# Reviewing a nanobody interface with a BlaI/MecI/CopY family regulator

The site on this BlaI/MecI/CopY family transcriptional regulator from Actinomycetes posed a problem of mixed chemistry. Aromatic and aliphatic side chains lay among arginines and other polar groups, so a binder had to cover greasy surface without stranding charges or hydrogen-bonding partners. The structures and binding effects described here, however reasonable, were computed and not measured.

Target sequence: MKARNGDLQAAVLDVLWAAEEDLTVREVQQRLHTSRELAYNTVLTVLDTLFKKNLVKRRLLGRAFVYRPSDSREAHTAEVMAHTLDNGGDRSAALLHFVGKITEADLTALRQLIDSDDDKGTRS

Starting nanobody (VHH): QVQLVESVGGLVQPGDSLRLSCAASGPDVSKLDYAWFRQVPGKEREFVSHITVLGIKFYADSVEGRFTISRDSAKRTVYLQMNTLAPEDTAAYYCAAMPSDDGVEFDESNIVSWGQGTLVTVSS

A model of the two together, with the target as the first chain:
């Protein structure tokens, strides 16, 4: 099965978030674990797409360009959630459906975070 | 057997613009990546810009925003538009050709052909 563009973009970002250093196109290519070898130009095109979307940054390091993510995984996820909510129709209805789909543990954690902010605001 | 011939450079004033061209001849020139390098006498040759066969463009930090690389496959010509020139841009400029699938390392081992070089002088 051929990877969809969105799946490959996510896989490339996952490689960059896992890395302890900025990576070249070839290093990203080597770390991608797909069912088949991806061509160098396929990986380059995906990285260029991510760069134009401001999801990665690049710089010249010696004799090669290296890439890093623009944001942490968590910050990126939060941004995607916020944009989805803004563009998803009735915000209240979307939030209600989202609450119904997350785990009880995550809902409990969310409630604790909201309650903690209320306590903090009261005491400061 | 790929041969590259740069246009005549010139003497210009600070703030001026100049466009260099590089005519490519030989087998499969439309399937190559092209780059511009420059060299100040007594210093190592440095990367300026790179354009892939797919039209993806890269720039050194020192020229980004001021220089633009482009290619015209029908004319087998690569261009470097240099705007807002400054005395530090004074150098011999070289066109280079390299394989599109071998990576983006900017050293002589990846380059299959060099132009003869053309002098650009920006008066101080």

Numbering runs sequentially along each chain and follows no antibody scheme. Target residues are always labelled as such, and all others belong to the binder.

At the start, framework Phe47 rested on target Phe65. In CDR2, Leu54 met target Asn41, Ile56 covered target Leu44 and Asp48, and Phe58 lay against target Arg58 and Phe65. In CDR3, Phe106 contacted target Leu60 and Phe65, while Asp107 formed a salt bridge with target Arg63. A script chose each round's mutations and applied them to the parent, meaning the best design so far.

## Round 1: p.Asp102Lys + p.Glu105Asp

This CDR3 pair was computed to be favorable and became the parent. Lys102 grazed target Arg26, as aspartate had, and also reached target Tyr40. Position 105 stayed in light contact with target Arg63 and Ala64.

The larger changes were nearby. Asp101 gained a backbone hydrogen bond to target Arg26 and packing against target Tyr40, and Val104 paired its backbone with that of target Phe65, although Asp107 stopped packing against target Arg63. The loop probably settled better as a whole, but neither mutation could be credited alone.

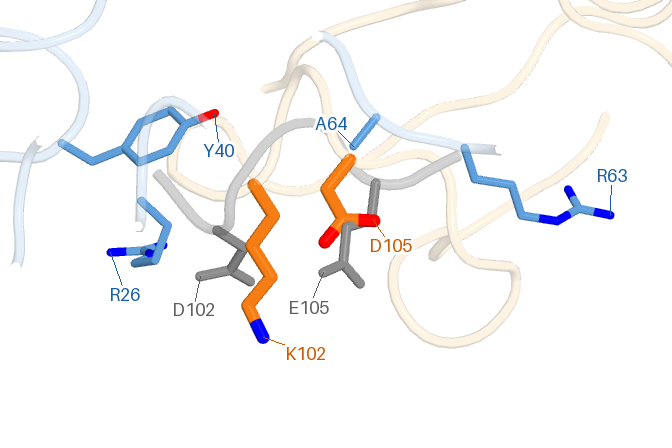
The mutations p.Asp102Lys + p.Glu105Asp, with old side chains in gray, new ones in orange, and target Arg26, Tyr40, Arg63 and Ala64 in blue. Here and below, any dashes link polar atoms that lie close in one sampled model; the text follows the consensus of the predictions, so the two can differ.

## Round 2: p.Ile56Lys + p.Phe106Met

These mutations came out far behind in the prediction, and the parent stayed. Ile56 had covered target Leu44 and Asp48, while Phe106 had lain against target Leu60, Arg63 and Phe65. The variant could not be placed reliably, so its contacts were unknown. A charge beside the target leucine, the loss of a broad ring, or both may have been responsible.

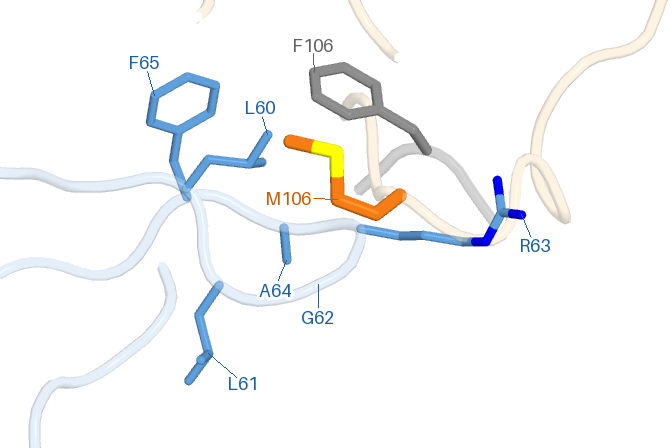
The p.Phe106Met mutation overlaid on the parent's pose, near target Leu60, Arg63 and Phe65.

## Round 3: p.Lys57Thr

On its own, p.Lys57Thr came out ahead in the prediction and was carried forward. Both residues at this CDR2 position hydrogen-bonded to target Arg58 through the backbone, so the contacts did not explain the gain. Threonine may have suited an extended backbone, or removing a positive charge may have helped near an arginine-rich surface.

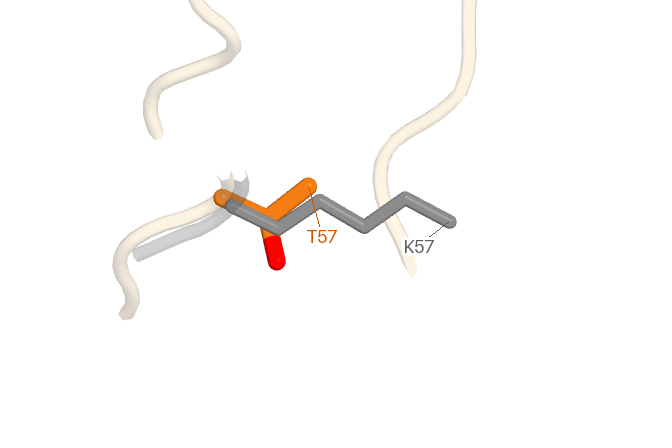
The p.Lys57Thr mutation, with no target residue close enough to be drawn.

## Round 4: p.Phe58Pro + p.Phe106Asn

Replacing both phenylalanines was computed to be strongly unfavorable, and the variant was dropped. Both rings had touched target Phe65, with Phe58 also meeting target Leu44 and Arg58, and Phe106 meeting target Leu60 and Arg63. No dependable binding arrangement emerged. Neither proline nor asparagine offers comparable flat, nonpolar surface, which suggested lost packing as the cause.

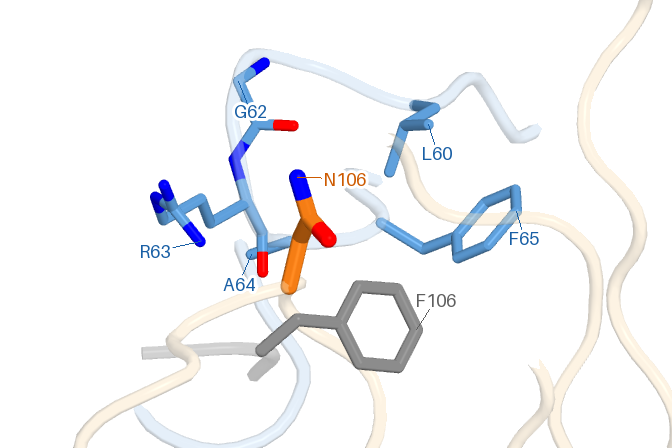
The p.Phe106Asn mutation superimposed on the parent's pose, with target Leu60, Arg63 and Phe65.

## Round 5: p.Phe58Tyr + p.Gly103Asp + p.Glu108Leu

The prediction put this combination far behind the parent, which was retained. Tyr58 kept the contacts with target Arg58 and Phe65 and hydrogen-bonded to target Tyr67, but no longer covered target Leu44. Where Gly103 had only brushed target Tyr40, Asp103 hydrogen-bonded to target Thr24, Tyr40 and the backbone of target Arg26. Leu108 lost glutamate's faint contact with target Arg63.

The binder also shifted on the target. The added hydrogen bonds may not have repaid that displacement or the cost of stripping water from polar groups.

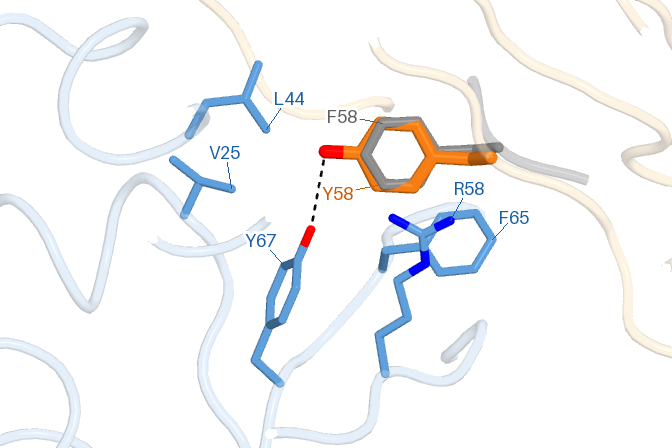
The p.Phe58Tyr mutation among target Val25, Leu44, Arg58, Phe65 and Tyr67.

## Round 6: p.Asp107Ala

The p.Asp107Ala variant came out about level in the prediction and was not adopted. Aspartate and alanine each made only glancing contact with target Arg63, while Phe106 gained a backbone hydrogen bond to that arginine. The carboxylate that had formed a salt bridge in the starting design appeared dispensable in this parent.

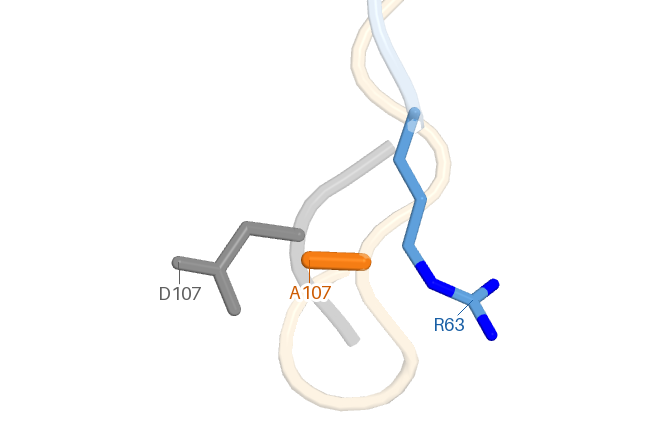
The p.Asp107Ala mutation beside target Arg63.

## Round 7: p.Val53Tyr + p.Ser100Gly + p.Val104Met

This set was computed to be highly unfavorable and was discarded. Val53 had skimmed target Asn41, and Ser100 had skimmed target Tyr40 and Asn41. Val104 had been more closely engaged, resting on target Val25 and bonding to the backbone of target Phe65. With no trustworthy pose for the variant, crowding by larger side chains and loosening of CDR3 by glycine remained only possibilities.

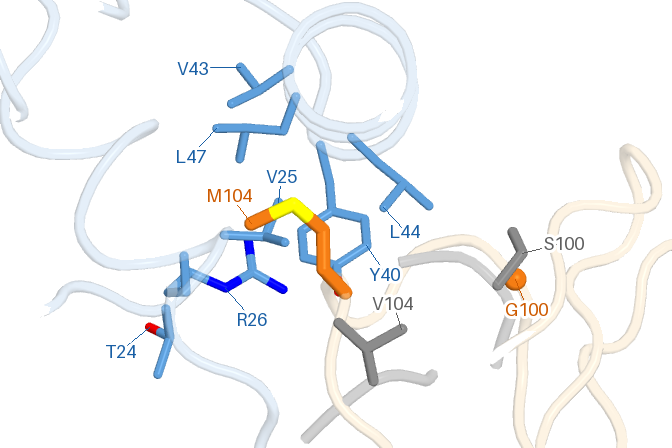
The mutations p.Ser100Gly + p.Val104Met laid onto the parent's pose, near target Val25, Arg26, Tyr40 and Leu44.

## Round 8: p.Val104Pro

The single mutation p.Val104Pro was computed to be unfavorable, so valine stayed. Proline lay against target Phe65, but gave up valine's backbone hydrogen bond to that residue and its packing on target Val25. Proline restricts the backbone and lacks an amide hydrogen, and in this parent it seemed to fit poorly with the pairing of the two chains.

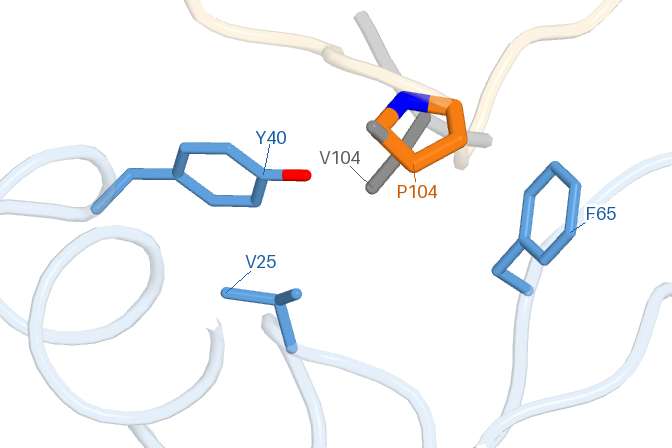
The p.Val104Pro mutation with target Val25, Tyr40 and Phe65.

## Round 9: p.Tyr59Leu + p.Asp101Thr

Together these came out far behind in the prediction, leaving the parent unchanged. Tyr59 had been at the edge of target Phe65, whereas Asp101 had packed against target Tyr40 and bonded through its backbone to target Arg26. The variant's placement was uncertain. Removing a negative charge near that arginine was a plausible cost, though Tyr59 might also have supported the nanobody's own structure.

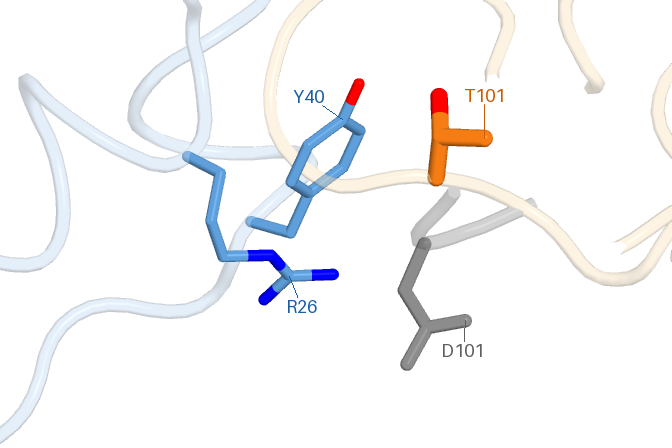
The p.Asp101Thr mutation overlaid on the parent's pose, beside target Arg26 and Tyr40.

## Round 10: p.Thr57Trp + p.Ser100His + p.Asp105Glu

The computed effect was strongly unfavorable, and none of these mutations was kept. Thr57 had supplied a backbone bond to target Arg58. Ser100 had lightly touched target Tyr40 and Asn41, as Asp105 had target Arg63 and Ala64. No convincing complex was obtained. Since the starting design had accommodated Glu105, the bulky tryptophan and histidine were likelier causes, although neither was tested alone.

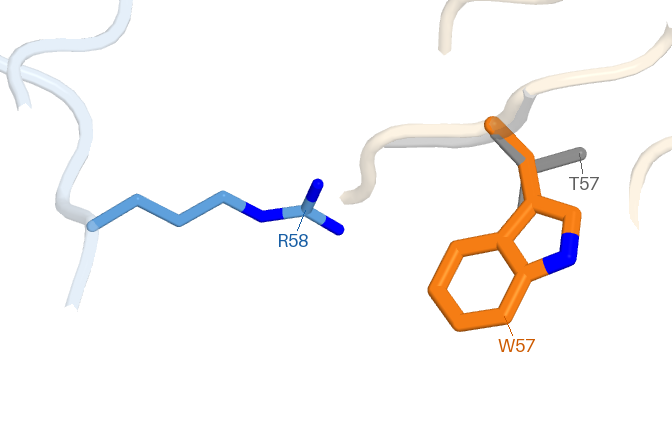
The p.Thr57Trp mutation superimposed on the parent's pose, next to target Arg58.

## Round 11: p.Leu54Pro + p.Phe58Tyr + p.Val104Arg

This variant fell far behind in the prediction and was set aside. It altered the packing partners of target Asn41 (Leu54), of target Leu44, Arg58 and Phe65 (Phe58), and of target Val25 (Val104), and it yielded no reliable pose. Proline could have distorted CDR2, and a long, charged arginine seemed a poor match for a small nonpolar contact. Tyr58 again appeared only alongside other mutations, so its share was unknown.

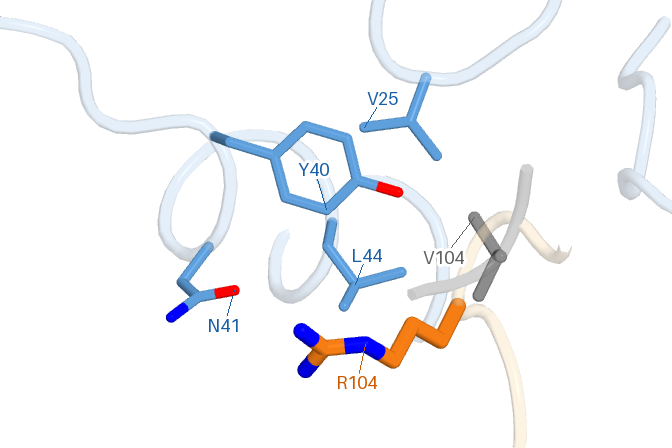
The p.Val104Arg mutation with target Val25, Tyr40, Asn41 and Leu44.

## Round 12: p.Tyr59Phe + p.Phe106Tyr + p.Val112Asp

These mutations were computed to be favorable and gave the new parent. Phe59 remained at the edge of target Phe65. Tyr106 preserved the packing on target Leu60, Arg63 and Phe65, along with the backbone bond to target Arg63. Position 112 had no persistent target contact before or after, and Thr52 lost its packing on target Leu44. The contacts did not account for the gain, but they showed that either ring could serve at position 106.

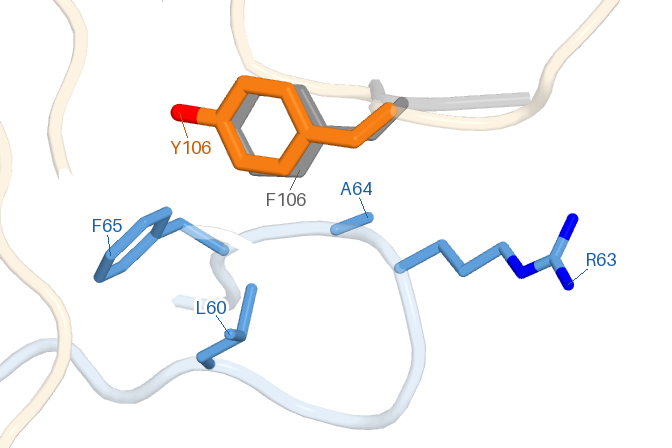
The p.Phe106Tyr mutation beside target Leu60, Arg63, Ala64 and Phe65.

## Round 13: p.Val104Pro + p.Tyr106Phe + p.Asp107Ala

This combination came out ahead in the prediction and replaced the parent. Pro104 again traded packing on target Val25 for target Phe65, but this time the backbone bond to target Phe65 survived, presumably through proline's carbonyl. The restored Phe106 kept its contacts with target Arg63 and Phe65 and added a backbone bond to that arginine, while packing on target Leu60 was lost. Position 107 still only grazed target Arg63.

Elsewhere, Thr52 regained target Leu44, and Asp101 formed a salt bridge with target Arg26, although the like charge of Lys102 also came close to that arginine. Alone in an earlier parent, Pro104 had been unfavorable and Ala107 neutral, so their value probably depended on the surrounding sequence.

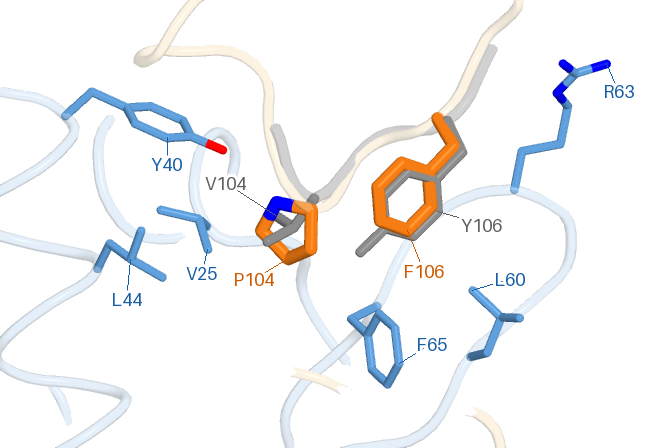
The mutations p.Val104Pro + p.Tyr106Phe among target Val25, Tyr40, Leu60, Arg63 and Phe65.

## Round 14: p.Phe58Thr + p.Gly103Leu + p.Phe106Asn

The result was computed to be very unfavorable, and the parent stood. Phe58 and Phe106 had lain against target Arg58 and Arg63 respectively and shared target Phe65, while the Gly103 backbone had bonded to target Tyr40. The variant found no well-defined position. As in round 4, losing both rings probably removed important packing, though leucine at 103 could have contributed.

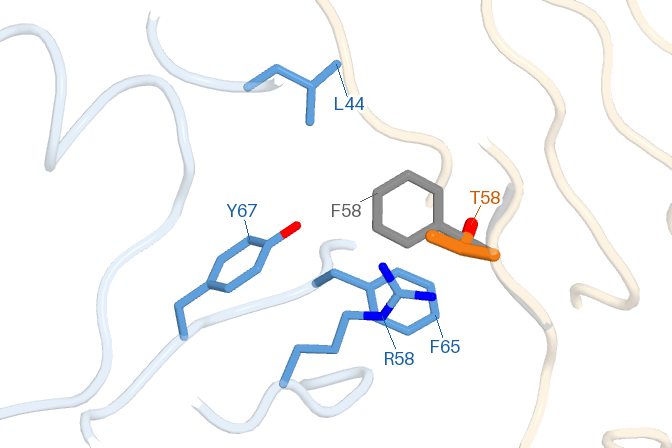
The p.Phe58Thr mutation laid onto the parent's pose, with target Leu44, Arg58, Phe65 and Tyr67.

## Round 15: p.Phe59Ile + p.Gly103Leu

In the prediction this pair came out far behind, and it was not carried forward. Ile59 stayed peripheral, brushing target Arg58 as well as target Phe65. Leu103 gained packing on target Val25 but lost glycine's backbone bond to target Tyr40. The bond between Pro104 and target Phe65 also disappeared, as did the contact of Thr52 with target Leu44.

Lys102 no longer sat close to target Arg26, but that relief was evidently insufficient. A side chain at 103 may have displaced the loop backbone, although the effect of Ile59 could not be separated.

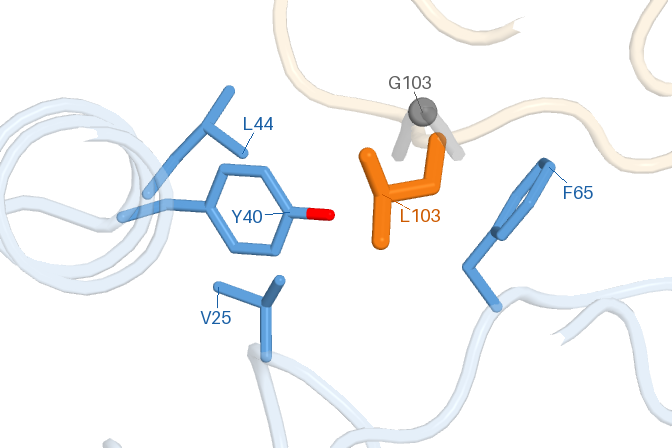
The p.Gly103Leu mutation near target Val25, Tyr40, Leu44 and Phe65.

## Round 16: p.Thr52Ile + p.Ile56Phe + p.Ser100Ala

These changes were computed to be strongly unfavorable, so the parent was kept. Thr52 and Ile56 had both rested on target Leu44, with Ile56 also meeting target Asp48, and Ser100 had skimmed target Tyr40 and Asn41. The variant could not be positioned with confidence. Larger CDR2 side chains may have overfilled the space against the target helix, or the serine hydroxyl may have helped to shape CDR3.

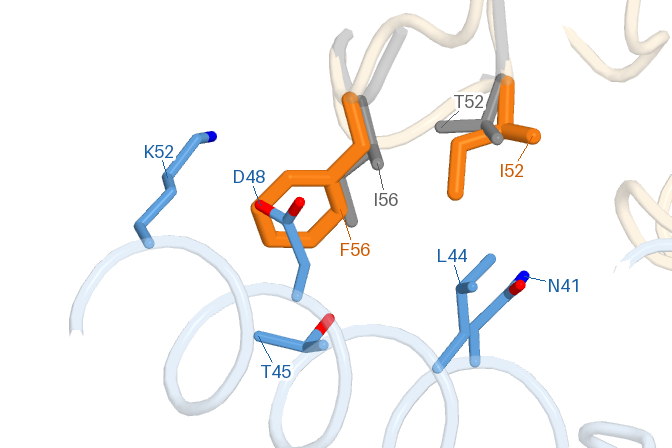
The mutations p.Thr52Ile + p.Ile56Phe overlaid on the parent's pose, with target Asn41, Leu44, Thr45, Asp48 and Lys52.

## The resulting design

The best design was the one from round 13. It came out far ahead of the start in the prediction, with a confidently modelled interface, and carried p.Lys57Thr + p.Tyr59Phe + p.Asp102Lys + p.Val104Pro + p.Glu105Asp + p.Asp107Ala + p.Val112Asp.

Final sequence: QVQLVESVGGLVQPGDSLRLSCAASGPDVSKLDYAWFRQVPGKEREFVSHITVLGITFFADSVEGRFTISRDSAKRTVYLQMNTLAPEDTAAYYCAAMPSDKGPDFAESNIDSWGQGTLVTVSS

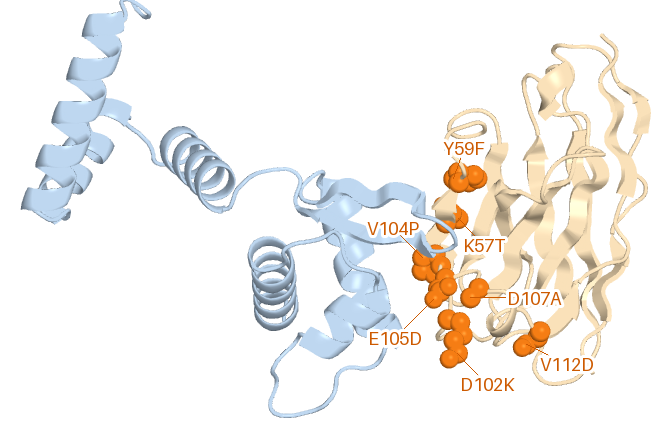
The whole final complex, with the target in pale blue, the binder in pale orange, and side chains that differ from the start as orange spheres.

## What this target asked of a binder

The predictions favored an aromatic cluster around target Phe65, built from Phe47, Phe58 and phenylalanine or tyrosine at 106. Against the helix bearing target Asn41, Leu44 and Asp48, the best design kept the moderately sized Thr52, Leu54 and Ile56. Threonine was preferred to lysine at 57, the only gain traced to a single mutation.

In CDR3, the predictions favored backbone hydrogen bonds from positions 101 to 104 and 106 to target Arg26, Tyr40, Phe65 and Arg63. That arrangement went with an acidic Asp101 beside target Arg26, glycine at 103, a short Asp105 against target Ala64, and a compact residue at 104, either valine or, in a suitable context, proline. Position 107 did not need a charge.

The predictions disfavored combinations that removed the rings at 58, 59 or 106, enlarged Gly103, replaced Ser100, or put long or bulky side chains at 56, 57 or 104, although those mutations were never isolated. New side-chain contacts brought no predicted benefit when they came with a shifted pose or broken backbone pairing.